Researcher: The target is a nucleotidyltransferase domain-containing protein from Streptomyces, possibly just one domain of it.

Target sequence: MTPTLVDPHAVPAVLRPYFTELVRRTHRLCGARLVSVVAVGSVALGDYRHGRSDVDVTVVLDGPPPASLLLDLAAELAHPALPCPAAGLELAVYDVGFAARPSGDAGYLLDLNTGPLLPFAGQVAGADAP

Starting nanobody, numbered sequentially along the chain: QVQLQESGGGLVQTGGSLRLSCKASGRTSNILDMAWSRQAPGKQREFVASIVLRLGATYYSGSVKGRFTVSRDNAKETVYLQMNDLKPEDSAVYYCAANAPFPGRSRRGSYDYWGRGTQVTVSS

Structure prediction before any mutation:
């Protein structure tokens, strides 16, 4: 199977090395399960503002992955392992069946939020801590 | 459910060293990363250092880079913060925090679990 992968030359130049490595690691870890890695949000819409905008990515897998694959992917894409040059990374992993069907439920396999400001922005607010 | 317990805080002279520990217990198998943050009186809580447990990758705030080292012992489910060349401005309550973004939920802008904190006081 040939996955659909975001073209690093289709993203803002400042993000190109980041997307290249993100795609490479995702493809290596997911292997034959990988259906797609695509940019969404401001990068996809062409209104990305460096210094302000997040990077948003959707990954689609075919078939149920082992939990260890999702944990390995999260670990390799977390900011300490792959520093994000944007305000942060929001990455969601879906199964191909869910991605084909609109739903109100949280059907993602993984929802990763990481970055130089994440996860600490909410800690400053303090109100949600016990 | 994950519980985090810090230890190792105390009083130390400027230029001294201190080692903090954070032990995780409960459902620890899904923890992705652990971090240290700190809060001084009248200041906002600030990030200090983090470590990805599966890989050992680390990330440091600029204010502590080169002086502090975060490390892990996965068999003991513990992370450490070695603090060297301490300064009075390092005085704060130090909190351990953890993310467990799987299965199916993560928090934007916040760690999923927090410890109660341990006081570090650096005297002149």
């Amino acid at each position: 199977m040939t996955p659909t992968l975001v073209d690093p030359h289709a993203v803002p130049a400042v993000l190109r090395p980041y997307f290249t490595e993100l795609v490479r690691r995702t493809h290596r870890l997911c292997g034959a399960r990988l259906v797609s890695v695509v940019a969404v949000g401001s990068v996809a819409l062409g209104d990305y503002r460096h210094g302000r905008s997040d990077v948003d990515v959707t990954v689609v897998l075919d078939g149920p992955p082992p939990a260890s694959l999702l944990l390995d992917l999260a670990a390799e894409l977390a900011h300490p392992a792959l520093p994000c040059p944007a305000a942060g990374l929001e990455l969601a992993v879906y199964d191909v069946g869910f991605a084909a069907r609109p739903s109100g439920d949280a059907g993602y396999l993984l929802d990763l939020n990481t970055g130089p400001l994440l996860p600490f922005a909410g800690q400053v607010a303090g109100a949600d801590a016990p | 459910q994950v519980q985090l317990q810090e230890s190792g805080g105390g009083l130390v002279q400027t230029g001294g060293s201190l080692r903090l520990s954070c032990k995780a217990s409960g459902r620890t198998s899904n923890i992705l990363d652990m971090a240290w943050s700190r809060q001084a009186p009248g200041k906002q809580r600030e990030f200090v250092a983090s470590i990805v447990l599966r890989l050992g990758a680390t990330y440091y705030s600029g204010s502590v880079k080169g002086r502090f080292t975060v490390s892990r012992d996965n068999a003991k489910e513990t992370v450490y913060l070695q603090m060297n060349d301490l300064k009075p401005e390092d005085s704060a309550v130090y909190y351990c925090a953890a993310n467990a973004p799987f299965p199916g939920r993560s928090r934007r802008g916040s760690y999923d679990y927090w410890g109660r904190g341990t006081q570090v006081t650096v005297s002149s």

Modeller: All structures and binding outcomes here are computed, and none is measured.

Researcher: The first round is L55Y, in CDR2. The binder's Leu55 rests against the target's Ala75 and Glu76. What does tyrosine do?

Modeller: It ranks far worse, so the starting design remains the incumbent. No reliable pose emerges. The ring may be too bulky for a spot so close to the target's helix.

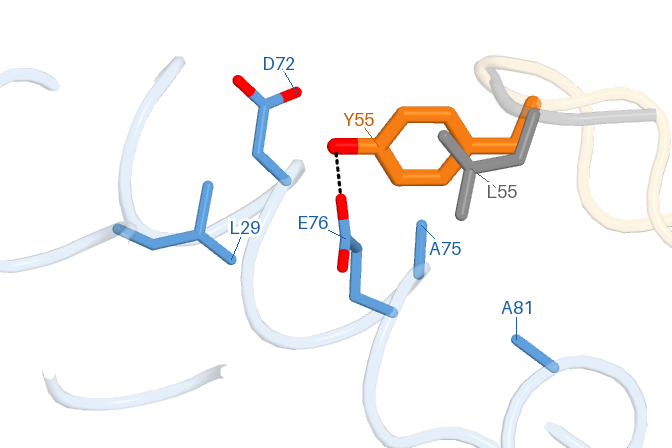
L55Y near the target's Asp72, Ala75 and Glu76, with the old side chain gray, the new one orange and target residues blue. Throughout, dashed lines are the polar contacts of just the one model drawn; the description keeps to bonds found in a majority of the models.

Researcher: What about Y111W in CDR3, where the binder's tyrosine lies against the target's Pro119?

Modeller: The ranking is about level, and the incumbent stays. Tryptophan meets the same proline, so the larger ring seems to add little.

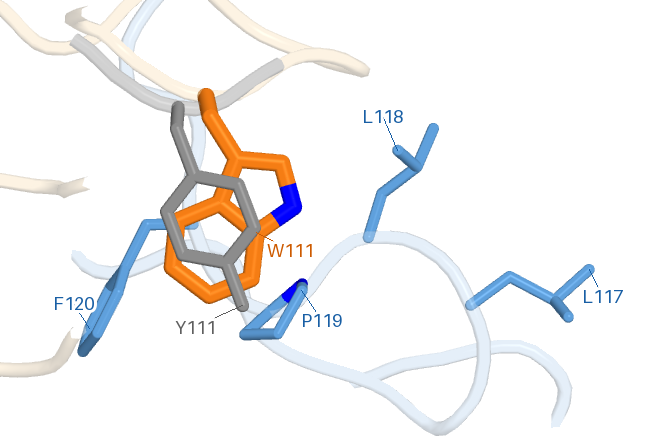
Y111W with the target's Leu118, Pro119 and Phe120.

Researcher: The binder's Gly104, also in CDR3, has no steady contact. How does G104L fare?

Modeller: It ranks about the same and is not kept. The leucine reaches the target's Leu109, and the binder's Trp114 picks up the target's Phe120, but the added hydrophobic contact brings no clear predicted benefit.

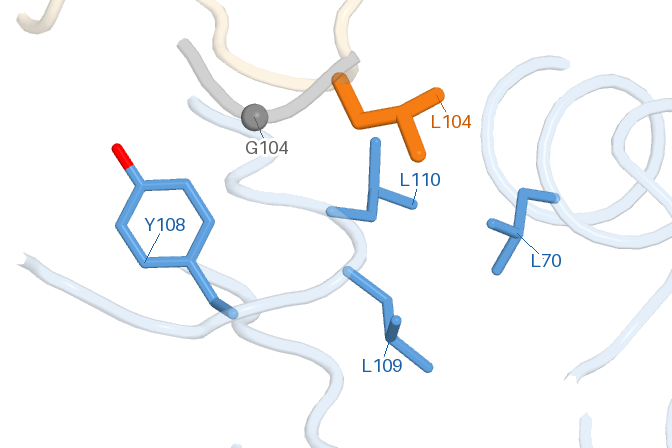
G104L with the target's Tyr108, Leu109 and Leu110.

Researcher: And G109A? The binder's Gly109 hydrogen-bonds backbone to backbone with the target's Ala121 and Gly122.

Modeller: That ranks worse and is dropped. The pose shifts, and alanine only grazes the target's Asn113, Leu117, Leu118 and Phe120. The backbone pairing goes, as does the salt bridge from the binder's Arg108 to the target's Glu90. Glycine probably allows a close approach or a loop shape that a methyl group hinders.

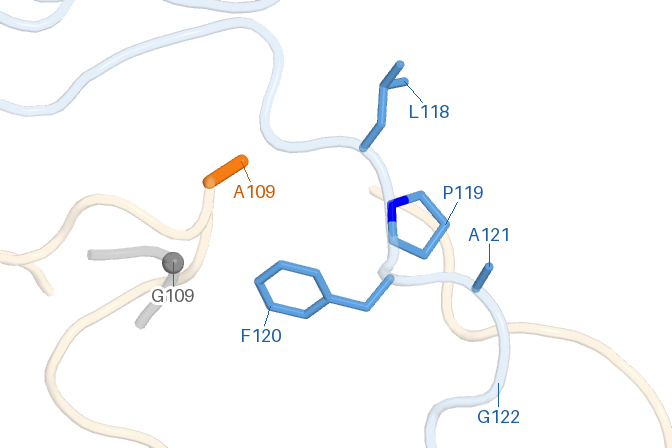
G109A with the target's Phe120, Ala121 and Gly122.

Researcher: Next is R54P in CDR2. The binder's Arg54 lies along the target's Leu71 and Ala75 and forms a salt bridge with its Asp72.

Modeller: The variant ranks far lower, with no dependable pose, so the incumbent holds. Proline offers neither arginine's charge nor its long chain, and it restricts the backbone. Any of these could matter.

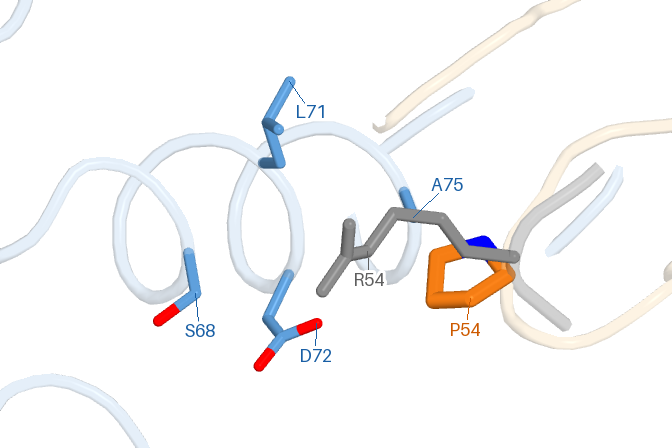
R54P laid onto the earlier design's pose, with the target's Leu71, Asp72 and Ala75.

Researcher: In CDR1, the binder's Asp33 makes no consistent contact. What happens with D33E?

Modeller: It ranks better and becomes the incumbent. Glutamate just brushes the target's Pro80, while the binder's Pro103 gains packing against the target's Tyr108. The longer side chain may help the loops settle, though such a light touch hardly explains the gain.

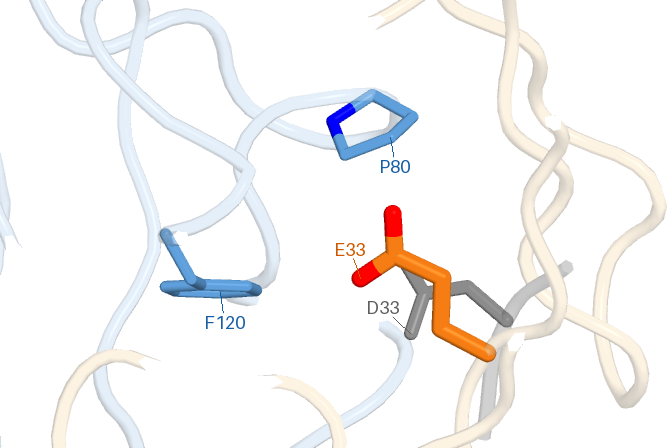
D33E with the target's Pro80 and Phe120.

Researcher: Then T58A, in CDR2, where the binder's threonine only skims the target's Pro80.

Modeller: The ranking hardly moves, and the incumbent keeps threonine. Alanine skims the same proline, while the binder's Tyr111 loses the target's Pro119. The threonine side chain appears to contribute little.

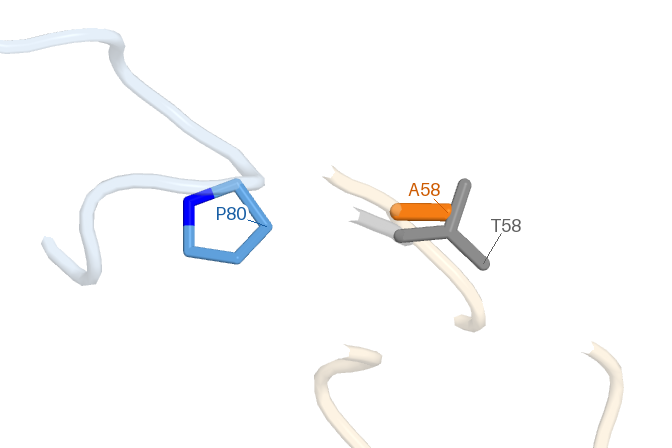
T58A with the target's Pro80.

Researcher: How about A57S+P103L+R108K? The binder's Ala57 sits on the target's Pro80 and Ala81, and its Pro103 on the target's Tyr108 and Leu109. Its Arg108 packs and forms a salt bridge with the target's Glu90.

Modeller: Together they rank lower, and the set is discarded. Serine keeps alanine's contacts, and lysine keeps Glu90 while adding a salt bridge to the target's Asp54. Leucine has no steady partner. Losing the proline's packing is a plausible cause, but this round cannot separate the replacements.

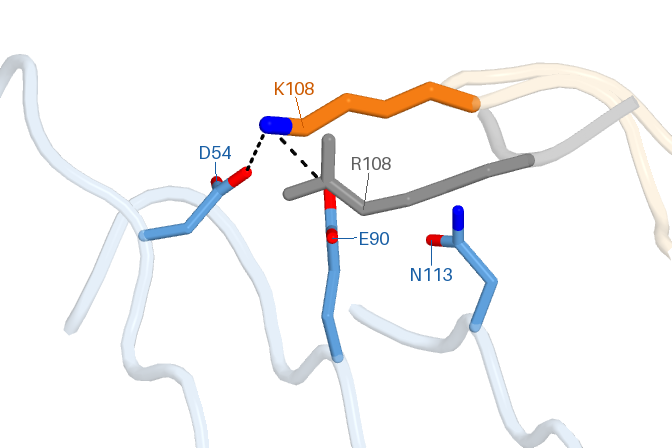
R108K with the target's Asp54, Glu90 and Asn113, the old binder laid onto the new pose.

Researcher: The binder's Val52, in CDR2, touches the target's Ala75 and Pro80. What does V52I give?

Modeller: A design that ranks worse, so valine stays. Isoleucine also reaches the target's Ala78, and the binder's Arg108 gains the target's Asp54 and Leu118. However, the binder's Pro101 loses its backbone hydrogen bond to the target's Asp111, and its Pro103 leaves the target's Tyr108. The extra bulk may disturb how CDR3 sits.

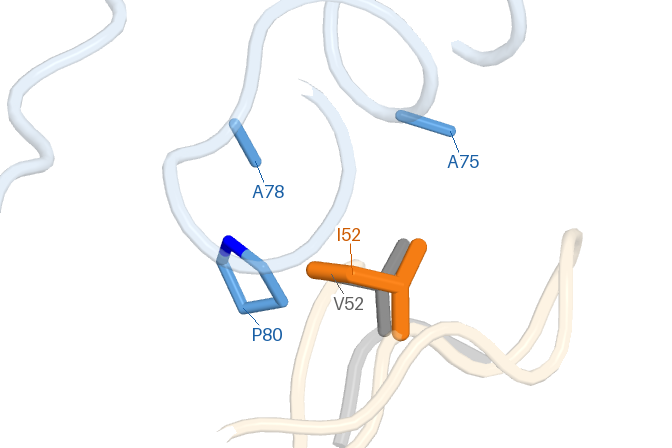
V52I with the target's Ala75, Ala78 and Pro80.

Researcher: And N30R in CDR1? The binder's asparagine lightly touches the target's Leu71.

Modeller: This ranks below the incumbent and is set aside. Arginine finds no steady contact, although the binder's Pro103 gains the target's Ala106. The contacts offer no clear reason for the drop.

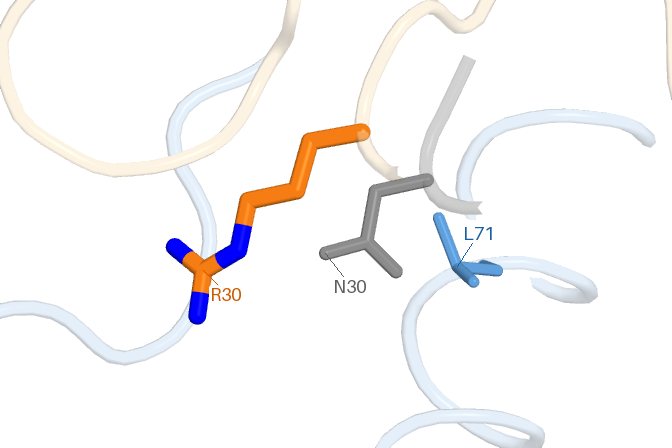
N30R with the target's Leu71.

Researcher: L55T returns to the binder's leucine on the target's Ala75 and Glu76. How does it compare?

Modeller: It ranks worse, and leucine is retained. The pose moves, and threonine scarcely reaches Ala75. The binder's Arg54 and Arg105 gain packing on the target's Asp72 and Asp111 respectively, while its Tyr111 loses the target's Pro119. With tyrosine also ranking lower, the site seems to suit a medium-sized hydrophobic side chain.

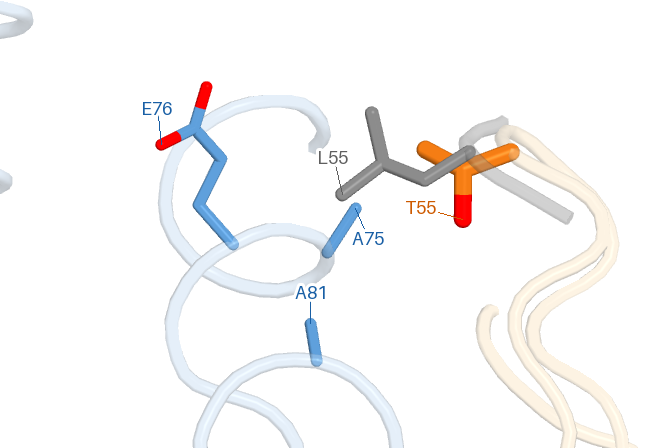
L55T with the target's Ala75, Glu76 and Ala81.

Researcher: Now A57S+T58A+S110R. The binder's Ala57 contacts the target's Pro80 and Ala81, its Thr58 grazes that proline, and its Ser110 in CDR3 has no steady partner in the incumbent.

Modeller: The combination ranks higher, and all three replacements carry forward. Serine and alanine keep the old contacts. In a shifted pose, the binder's Arg110 hydrogen-bonds to the target's Asn113 and lies against that residue, Thr114 and Pro119. Arginine's reach is a plausible explanation, and T58A alone changed little, but neither S110R nor A57S appears by itself, so the credit belongs to the set.

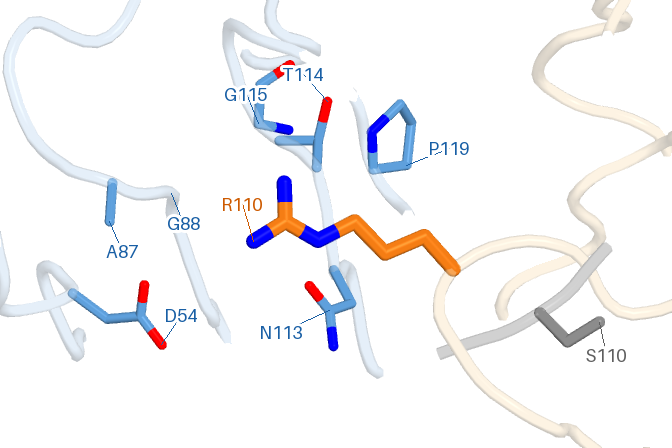
S110R with the target's Asn113, Thr114 and Pro119.

Researcher: What of V52I+Y59R+R108P? The binder's Val52 touches the target's Ala75 and Pro80. Its Tyr59, in CDR2, rests on the target's His79, Pro80 and Pro116, hydrogen-bonding to the Pro116 backbone. Its Arg108 now lacks a steady contact.

Modeller: That ranks far worse, and none of it is kept. The pose changes. Isoleucine adds the target's Ala78, the new arginine holds His79 and Pro80 but loses Pro116, and proline just grazes the target's Asn113. The binder's Arg105 loses its salt bridge to the target's Asp111, and its Arg110 loses the Asn113 hydrogen bond and the Thr114 packing. V52I already ranks lower alone, and the lost ring or a stiffer CDR3 may add to that.

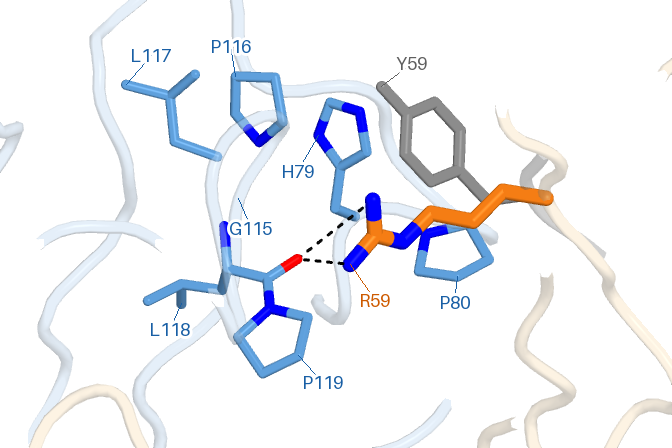
Y59R with the target's His79, Pro80 and Pro116.

Researcher: The binder's Arg105, in CDR3, forms a salt bridge with the target's Asp111. Is R105K any different?

Modeller: It ranks lower, so arginine remains. Lysine loses the bridge and only brushes the target's Tyr108, though the binder's Glu33 gains packing on the target's Pro80. Charge alone seems insufficient, and arginine's reach and broad guanidinium group probably suit the aspartate better.

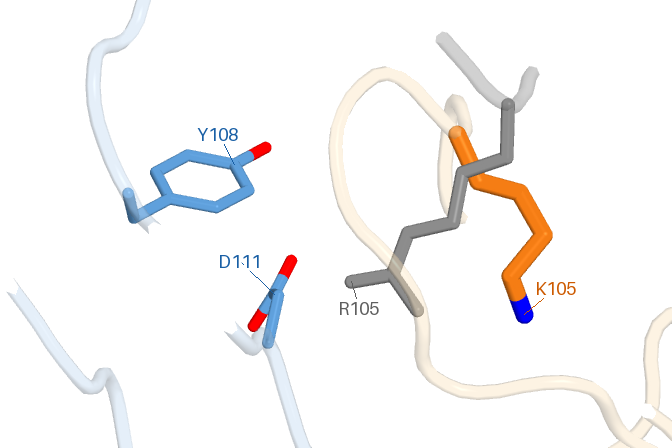
R105K with the target's Tyr108 and Asp111.

Researcher: And L32I in CDR1, where the binder's leucine sits against the target's Ala74 and Ala75?

Modeller: Isoleucine ranks better, giving a new incumbent. It keeps both alanines and adds the target's Leu71. The binder's Glu33 gains packing on the target's Pro80, while its Ser37 and Trp114 lose the target's Phe120. Branching nearer the backbone probably fits this hydrophobic helix face better.

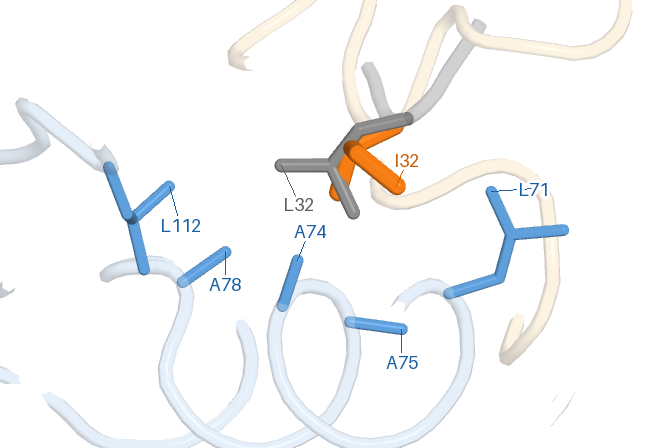
L32I with the target's Leu71, Ala74 and Ala75.

Researcher: Which design comes out best overall?

Modeller: The one carrying L32I+D33E+A57S+T58A+S110R. It ranks far higher than the start, and its interface is predicted with confidence.

Final sequence: QVQLQESGGGLVQTGGSLRLSCKASGRTSNIIEMAWSRQAPGKQREFVASIVLRLGSAYYSGSVKGRFTVSRDNAKETVYLQMNDLKPEDSAVYYCAANAPFPGRSRRGRYDYWGRGTQVTVSS

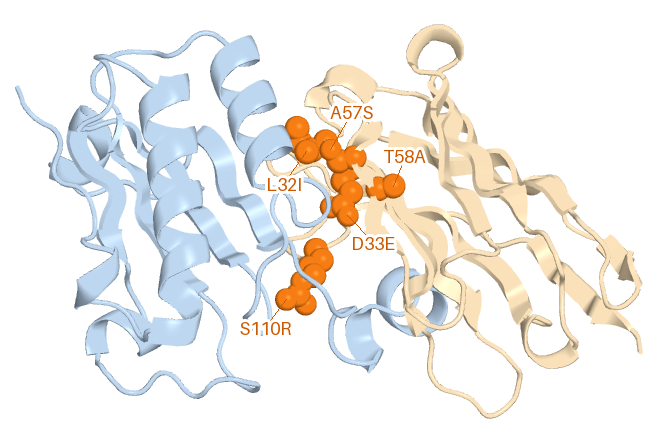
The final complex, with the target pale blue, the binder pale orange and side chains that differ from the start as orange spheres.

Researcher: What does this target want from a binder?

Modeller: The predictions favor closely fitted aliphatic side chains on the target's helix around Leu71, Ala74 and Ala75, supplied by the binder's Ile32, Val52 and Leu55. The binder's Arg54 adds a salt bridge to the target's Asp72, and its Phe102 covers the target's Leu70, Leu71 and Leu110. Around the target's Pro80, the modelled interface uses the binder's longer Glu33, small Ser57 and aromatic Tyr59.

In CDR3, the predictions favor arginine at binder position 105, facing the target's Asp111. The binder's Pro101 pairs with that aspartate's backbone, and its Pro103 rests on the target's Tyr108. Other binder arginines complete the final model, though their individual worth is unresolved: Arg107 meets the target's Asp128, Arg108 its Glu90 and Asp111, and Arg110 its Asn113 to Gly115.

On the binder, the predictions argue against extra bulk at 52, tyrosine or threonine at 55, proline at 54, arginine at 30, lysine at 105 and alanine in place of Gly109. Larger hydrophobic side chains at 104 and 111 bring no clear gain, and an added contact does not help the ranking reliably, especially when others are lost.